Interviewer: The target is SoxS, a bacterial regulator of the oxidative stress response.

Its sequence is: MSHQKIIQDLIAWIDEHIDQPLNIDVVAKKSGYSKWYLQRMFRTVTHQTLGDYIRQRRLLLAAVELRTTERPIFDIAMDLGYVSQQTFSRVFRRQFDRTPSDYRHRL

The starting binder, an 80-residue minibinder, is: SEEERELRRDFARYMRELRALEAEIVAALAAAEEALARGINPEQNRYLIRHYRKMLKDVREQIADAIIGFRRELREIQAQ

Predicted starting complex, target first:
């Protein structure tokens, strides 16, 4: 199986499971590759790190959740695996040019 | 070789990212432990301590996995 096919299948799996806790250990175990090697293959094929891809996709879900629910921003940040709400807000602002609070209120 | 240099650059970049995350978690854990010791928001800080300990274990496992994976790939390149 080519590295492109392996990574295409990984992307499909990630997108299918992005709204749930991701378990890349399962993918690594089934493939016979370490997380390290999967990350290297991912960057070679896609020109971005696996972590950056997952984080970017989960930020898109956070943006939807901010506008469609009233979940506390703290809870959203923790569920997405950020170390703090402050870290989440900084990363969110970098991508969406607004804080999570401003984005939620369409400011 | 170019292949070896590329592997070393990828490893160095990945390790910098993991070590930076590890340091952030360590700092957050210490802050939560201090807050708990002072009686500040004890239910939340007990949750945060448990959460950060899990995150710390996970990142340290990733660091170990990366070292093992890097050494394996380096040996394979050098055996060519």
């Amino acid at each position: 199986m080519s590295h492109q096919k392996i990574i295409q299948d990984l992307i499909a799996w990630i997108d299918e499971h992005i709204d749930q806790p991701l378990n890349i250990d399962v993918v690594a175990k089934k493939s016979g590759y370490s997380k390290w090697y999967l990350q290297r293959m991912f960057r070679t094929v896609t020109h971005q790190t696996l972590g950056d891809y997952i984080r970017q996709r989960r930020l898109l879900l956070a943006a939807v959740e901010l506008r469609t629910t009233e979940r506390p921003i703290f809870d959203i940040a923790m569920d997405l695996g950020y170390v703090s709400q402050q870290t989440f807000s900084r990363v969110f602002r970098r991508q969406f040019d607004r804080t999570p609070s401003d984005y939620r209120h369409r400011l | 070789s170019e292949e070896e240099r590329e592997l070393r650059r990828d490893f160095a970049r990945y390790m910098r990212e993991l070590r930076a995350l590890e340091a952030e978690i360590v700092a957050a854990l210490a802050a939560a432990e201090e807050a708990l010791a002072r009686g500040i928001n004890p239910e939340q800080n007990r949750y945060l301590i448990r959460h950060y300990r899990k995150m710390l274990k996970d990142v340290r496992e990733q660091i170990a996995d990366a070292i093992i994976g890097f050494r394996r790939e380096l040996r394979e390149i050098q055996a060519q």

What is the site like?

Designer: It is mostly helical. One target patch surrounds Trp36 and includes Tyr37, Arg40 and Arg43, and another includes Phe74, Met78, Thr87 and the loop carrying Val83. The binder lays two helices across them. All structures and binding effects here are computed estimates, untested by experiment. Each variant is compared with its parent, the best design so far.

Interviewer: Does the E24Q variant still hold onto the target as well as before?

Designer: No, it is predicted to hold on far less well. Glu24, in the binder's first helix, rests against target Val83 and hydrogen-bonds to Thr87. With glutamine, no reliable binding arrangement emerges. The side chains are similar in shape, so the negative charge probably matters.

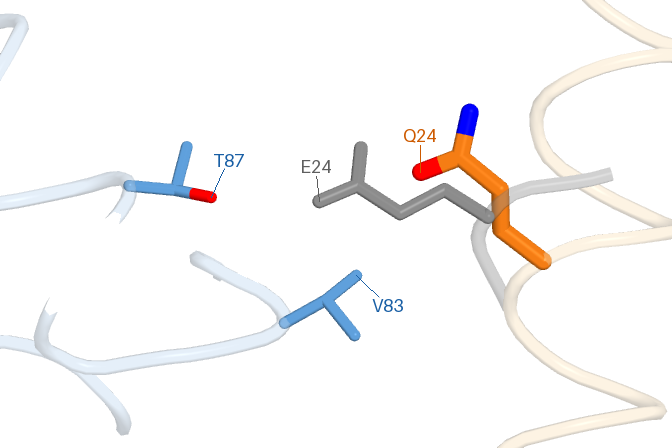
E24Q beside target Val83 and Thr87, with the old side chain gray, the new one orange and target residues blue. Here and below, any dashes link polar atoms that lie close in one sampled model; the discussion ignores those that don't recur across predictions.

Interviewer: Characterise the effect of H51R on binding.

Designer: Favourable: predicted binding improves. His51, in the binder's second helix, only grazes target Met78 and Tyr82. Arginine hydrogen-bonds to their backbones and lies against Met78, probably because its longer side chain brings donors within reach of the carbonyls. Binder Glu24 also gains packing against target Thr87. H51R is carried forward.

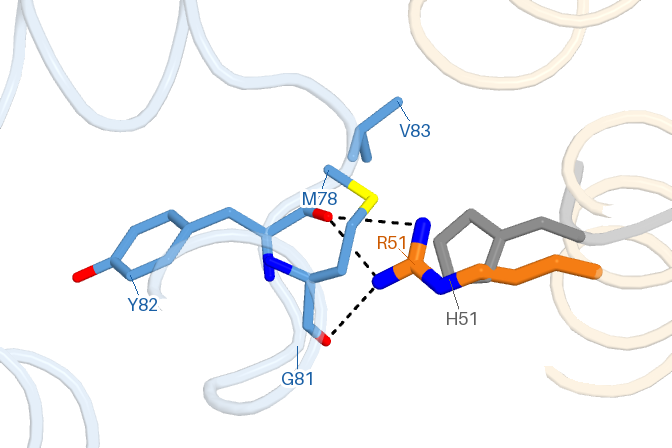
H51R with target Met78, Gly81, Tyr82 and Val83.

Interviewer: Is E73I expected to increase affinity?

Designer: No, a large decrease is expected. Glu73, late in the binder's second helix, hydrogen-bonds to target Trp36, touches Tyr37 and forms a salt bridge with Arg40. Isoleucine touches the aromatic rings but cannot supply the polar interactions, which likely explains the drop. Binder Arg51 also loses its bond to target Met78.

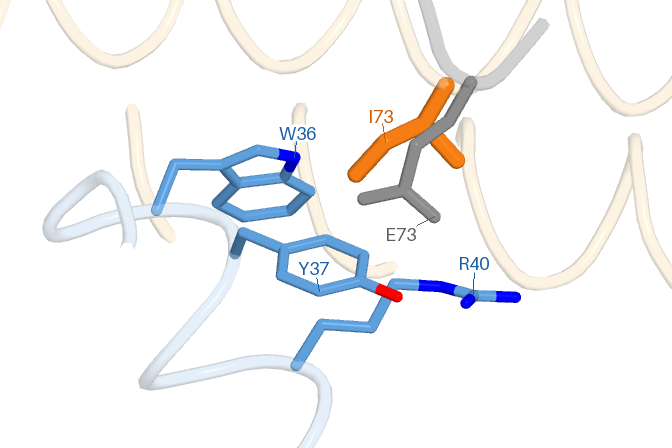
E73I with target Trp36, Tyr37 and Arg40.

Interviewer: Tell me whether F70M affects binding.

Designer: It doesn't appear to in the predictions. Phe70, in the binder's second helix, just brushes target Trp36. Methionine makes fuller contact, while the salt bridge from binder Asp10 to target Arg43 disappears. The parent keeps Phe70.

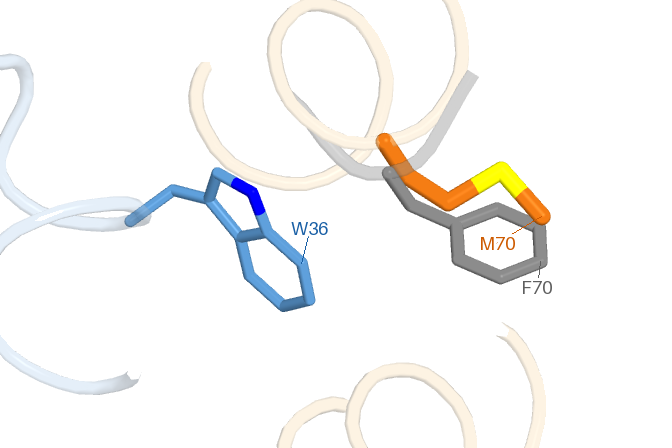
F70M beside target Trp36.

Interviewer: Assuming the R51P variant were built, would it beat the parent?

Designer: Probably not; it is predicted to fall far short. Binder Arg51 bonds to the backbone of target Met78 and Tyr82, whereas the proline variant cannot be placed on the target with any certainty. Proline cannot donate those bonds and may also distort the helix.

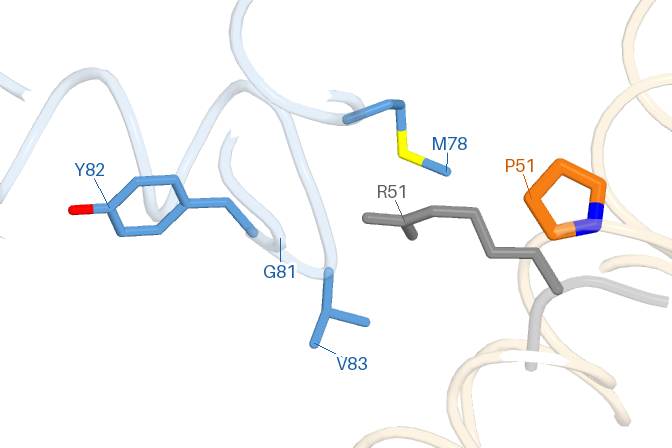
R51P with target Met78, Gly81, Tyr82 and Val83.

Interviewer: Does F70L hold on as well as the parent?

Designer: No, its modelled hold is weaker. Leucine sits against target Trp36 more fully than phenylalanine, and binder Tyr47 and Ala66 gain packing. However, binder Glu73 loses its hydrogen bond to Trp36, and binder Glu24 its packing against target Thr87. Those losses may outweigh the gains.

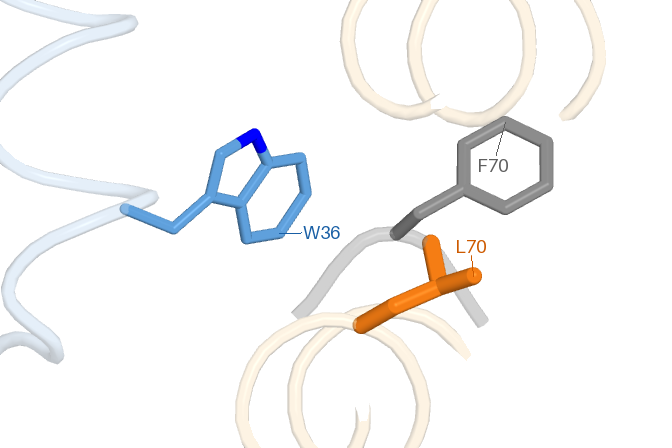
F70L beside target Trp36.

Interviewer: How would you characterise Y52F?

Designer: Unfavourable: predicted binding suffers. Tyr52, in the binder's second helix, packs against target Val83 and hydrogen-bonds to its backbone. Phenylalanine keeps the packing but lacks the bonding hydroxyl. Binder Met55 and Glu24 also lose packing against target Val83 and Thr87, respectively. A bulky ring with no compensating bond may fit poorly here.

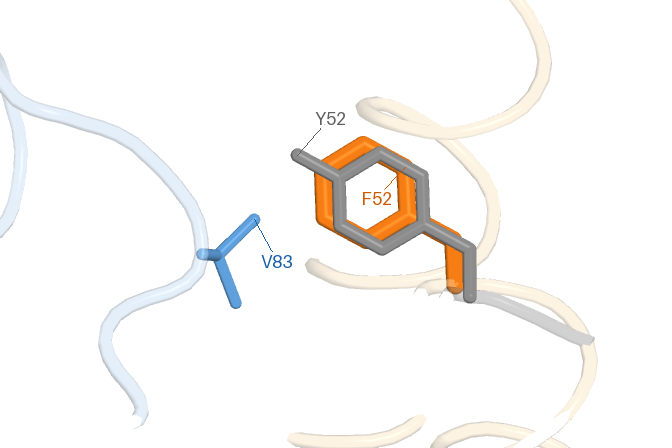
Y52F beside target Val83.

Interviewer: Should we expect Q44L to increase affinity?

Designer: No, a decrease is expected. Gln44, early in the binder's second helix, lies against target Phe74, which leucine hardly reaches. Far away, binder Asp65 loses its bonds to the backbone of target Lys35 and Trp36, a change the local contacts don't explain.

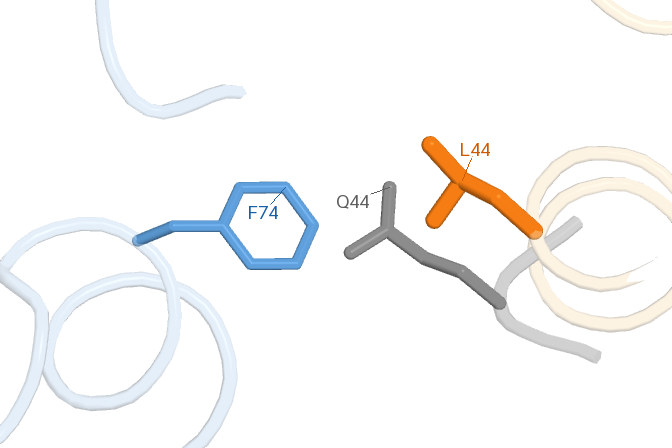
Q44L beside target Phe74.

Interviewer: Tell me whether L48I affects binding.

Designer: It seems to: computed binding weakens sharply. Either side chain at this position in the binder's second helix meets target Phe74. Yet binder Asp10 loses its salt bridge to target Arg43, and binder Glu24 its packing against target Thr87. Isoleucine branches closer to the backbone, which might shift how the binder sits.

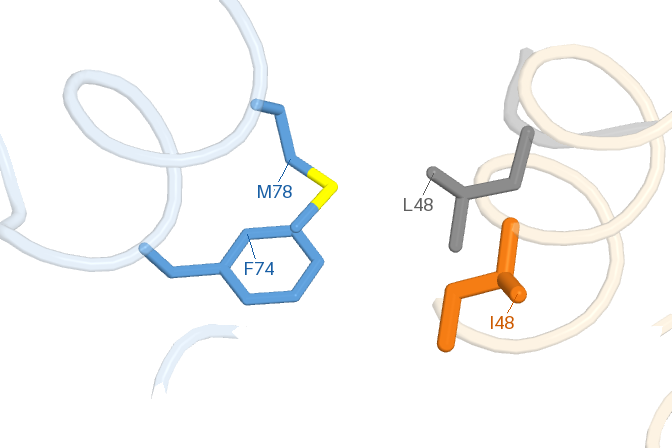
L48I with target Phe74 and Met78.

Interviewer: If D65K were built, would it beat the parent?

Designer: Probably not; its predicted binding is much weaker. Asp65, in the binder's second helix, hydrogen-bonds to the backbone of target Lys35 and Trp36. They begin a helix, where exposed amide groups suit a negative acceptor. Lysine is positive, cannot accept those bonds and finds no lasting contact. Binder Glu73 also loses its bond to target Trp36.

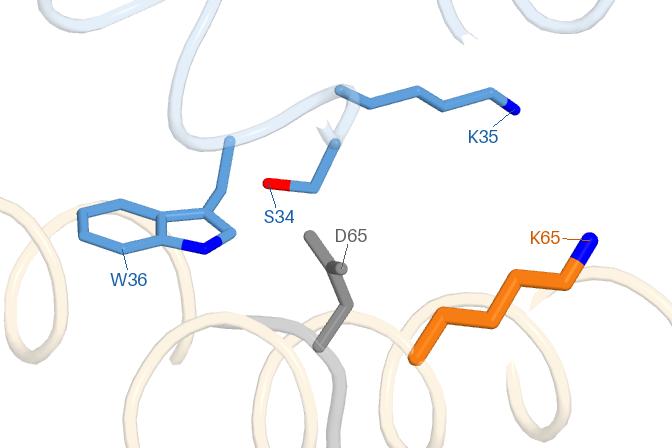
D65K with target Ser34, Lys35 and Trp36.

Interviewer: Does R13I still hold onto the target as well?

Designer: Yes, about as well, by prediction. Arg13, in the binder's first helix, sits near the similarly charged target Arg43. Isoleucine removes that potential repulsion but only skims target Arg43 and Thr49. The charge pairing seems to cost little, and Arg13 stays.

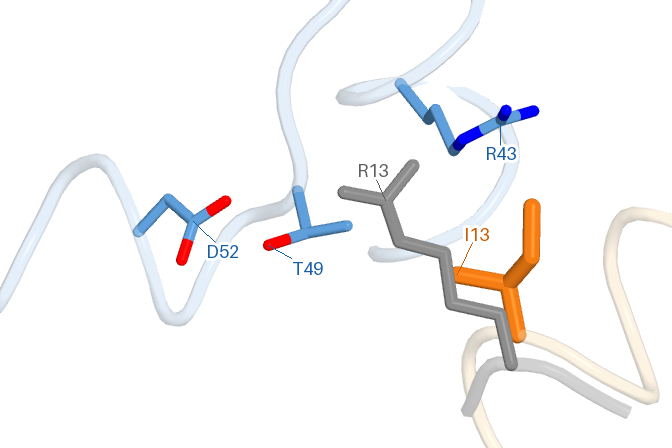
R13I with target Arg43, Thr49 and Asp52.

Interviewer: Characterise the effect of Y52S.

Designer: Favourable: modelled binding improves. Serine gives up tyrosine's bond and packing with target Val83 and has no stable contact itself. Elsewhere, binder Glu24 loses packing against target Thr87 but gains a salt bridge to Arg90, while binder Arg13 and Tyr47 settle against target Arg43 and Phe74, respectively. Removing the ring may let the binder seat better. Y52S joins H51R in the parent.

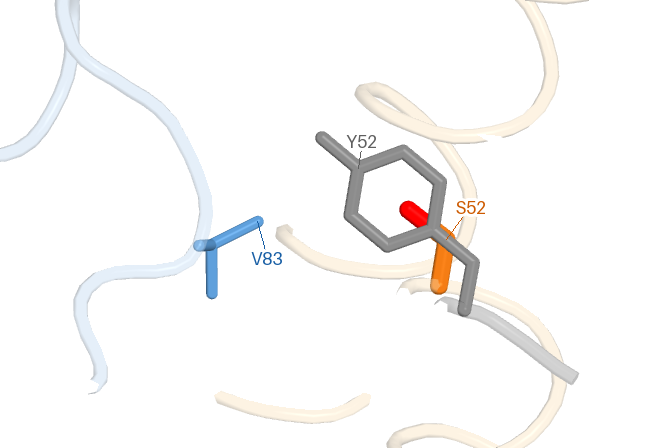
Y52S beside target Val83.

Interviewer: Is S52Q expected to increase affinity?

Designer: Yes, an increase is expected. Glutamine restores the packing and backbone hydrogen bond with target Val83 that serine lacks. Binder Glu24 regains packing against target Thr87, and binder Leu48 reaches target Met78. Glutamine plausibly offers tyrosine's bonding without its rigid bulk. The parent now carries Arg51 and Gln52.

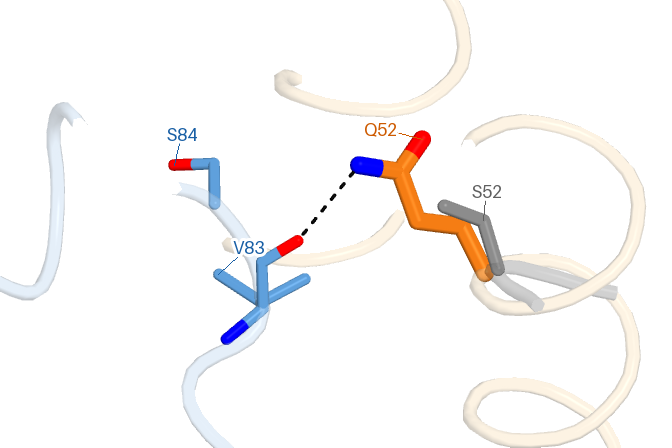
S52Q with target Val83 and Ser84.

Interviewer: Does L48I affect binding in this parent?

Designer: It seems to: predicted binding weakens. Binder Leu48 now touches target Phe74 and Met78, and isoleucine keeps only Phe74. A setback in both backgrounds suggests that shape matters here, beyond simply being hydrophobic.

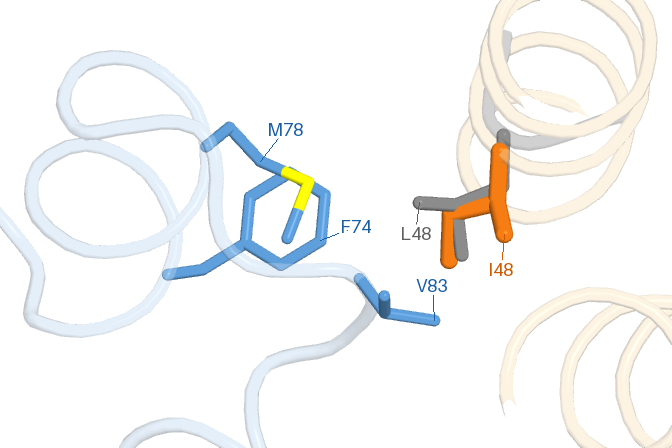
L48I with target Phe74, Met78 and Val83.

Interviewer: Assuming Q44K were built, would it beat the parent?

Designer: Probably not; they are predicted to be about even. Lysine lies against target Phe74 as glutamine does. Binder Arg13 and Glu17 gain contact with target Thr49, while binder Glu73 loses packing against target Arg40. Gln44 stays.

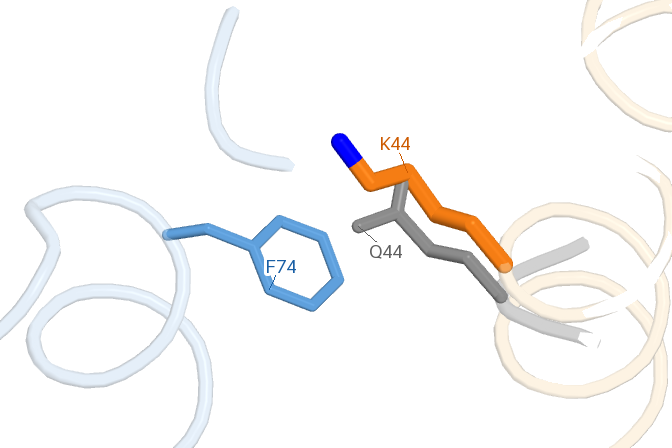
Q44K beside target Phe74.

Interviewer: Does F70Y hold on as well as before?

Designer: Yes, its computed hold is much the same. Tyrosine rests against target Trp36 where phenylalanine makes only glancing contact, but as with methionine, fuller packing brings no clear benefit. The binder keeps Phe70.

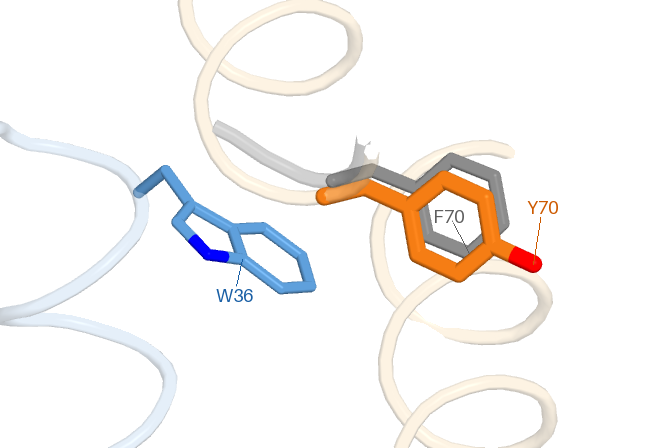
F70Y beside target Trp36.

Interviewer: What is the effect of Q44Y?

Designer: Unfavourable: predicted binding suffers. Tyrosine preserves glutamine's contact with target Phe74, but binder Leu48 no longer packs against target Met78. Taken with leucine and lysine, this suggests position 44 prefers a flexible, polar-tipped side chain.

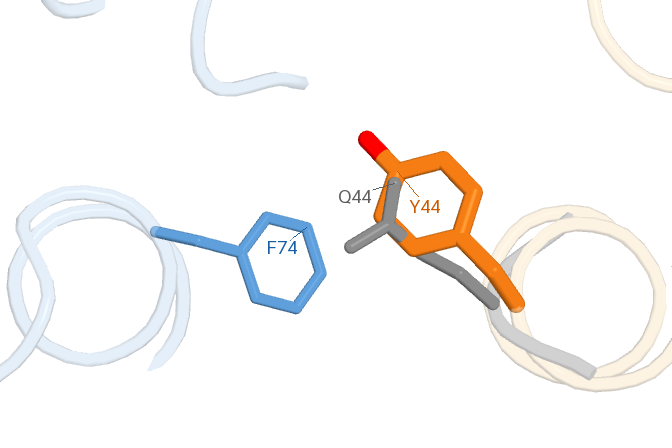
Q44Y beside target Phe74.

Interviewer: Which design comes out best overall?

Designer: The H51R/Y52Q variant. It is predicted to bind far better than the start, with a confidently modelled interface.

Its sequence is: SEEERELRRDFARYMRELRALEAEIVAALAAAEEALARGINPEQNRYLIRRQRKMLKDVREQIADAIIGFRRELREIQAQ

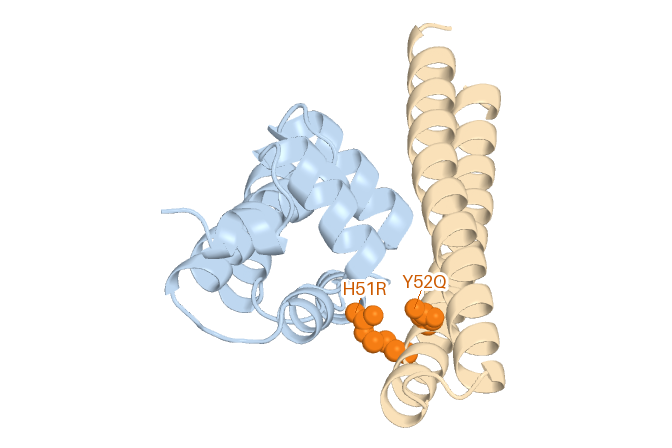
The whole final complex, with the target pale blue, the binder pale orange and the H51R/Y52Q side chains as orange spheres.

Interviewer: So what does this target want from a binder?

Designer: The predictions favour polar side chains that reach its exposed backbone: arginine at binder position 51 for target Met78 and Tyr82, glutamine at 52 for target Val83, and aspartate at 65 for target Trp36. They also favour glutamate at binder position 24, facing target Thr87 and Arg90, and at 73, facing target Trp36 and Arg40.

For packing, they favour binder Leu48 against target Phe74 and Met78, with glutamine or lysine at 44. Binder Leu7, Phe11 and Tyr14 cover target Trp36, and binder Ile25 and Met55 meet target Val83, though no variant probes those positions.

They argue against removing or reversing the binder's negative charges at 24, 65 and 73, and against proline at 51, isoleucine at 48, an aromatic ring at 52, or leucine or tyrosine at 44. Removing the charge at 13 or adding packing at 70 offers no predicted gain, and leucine at 70 is disfavoured.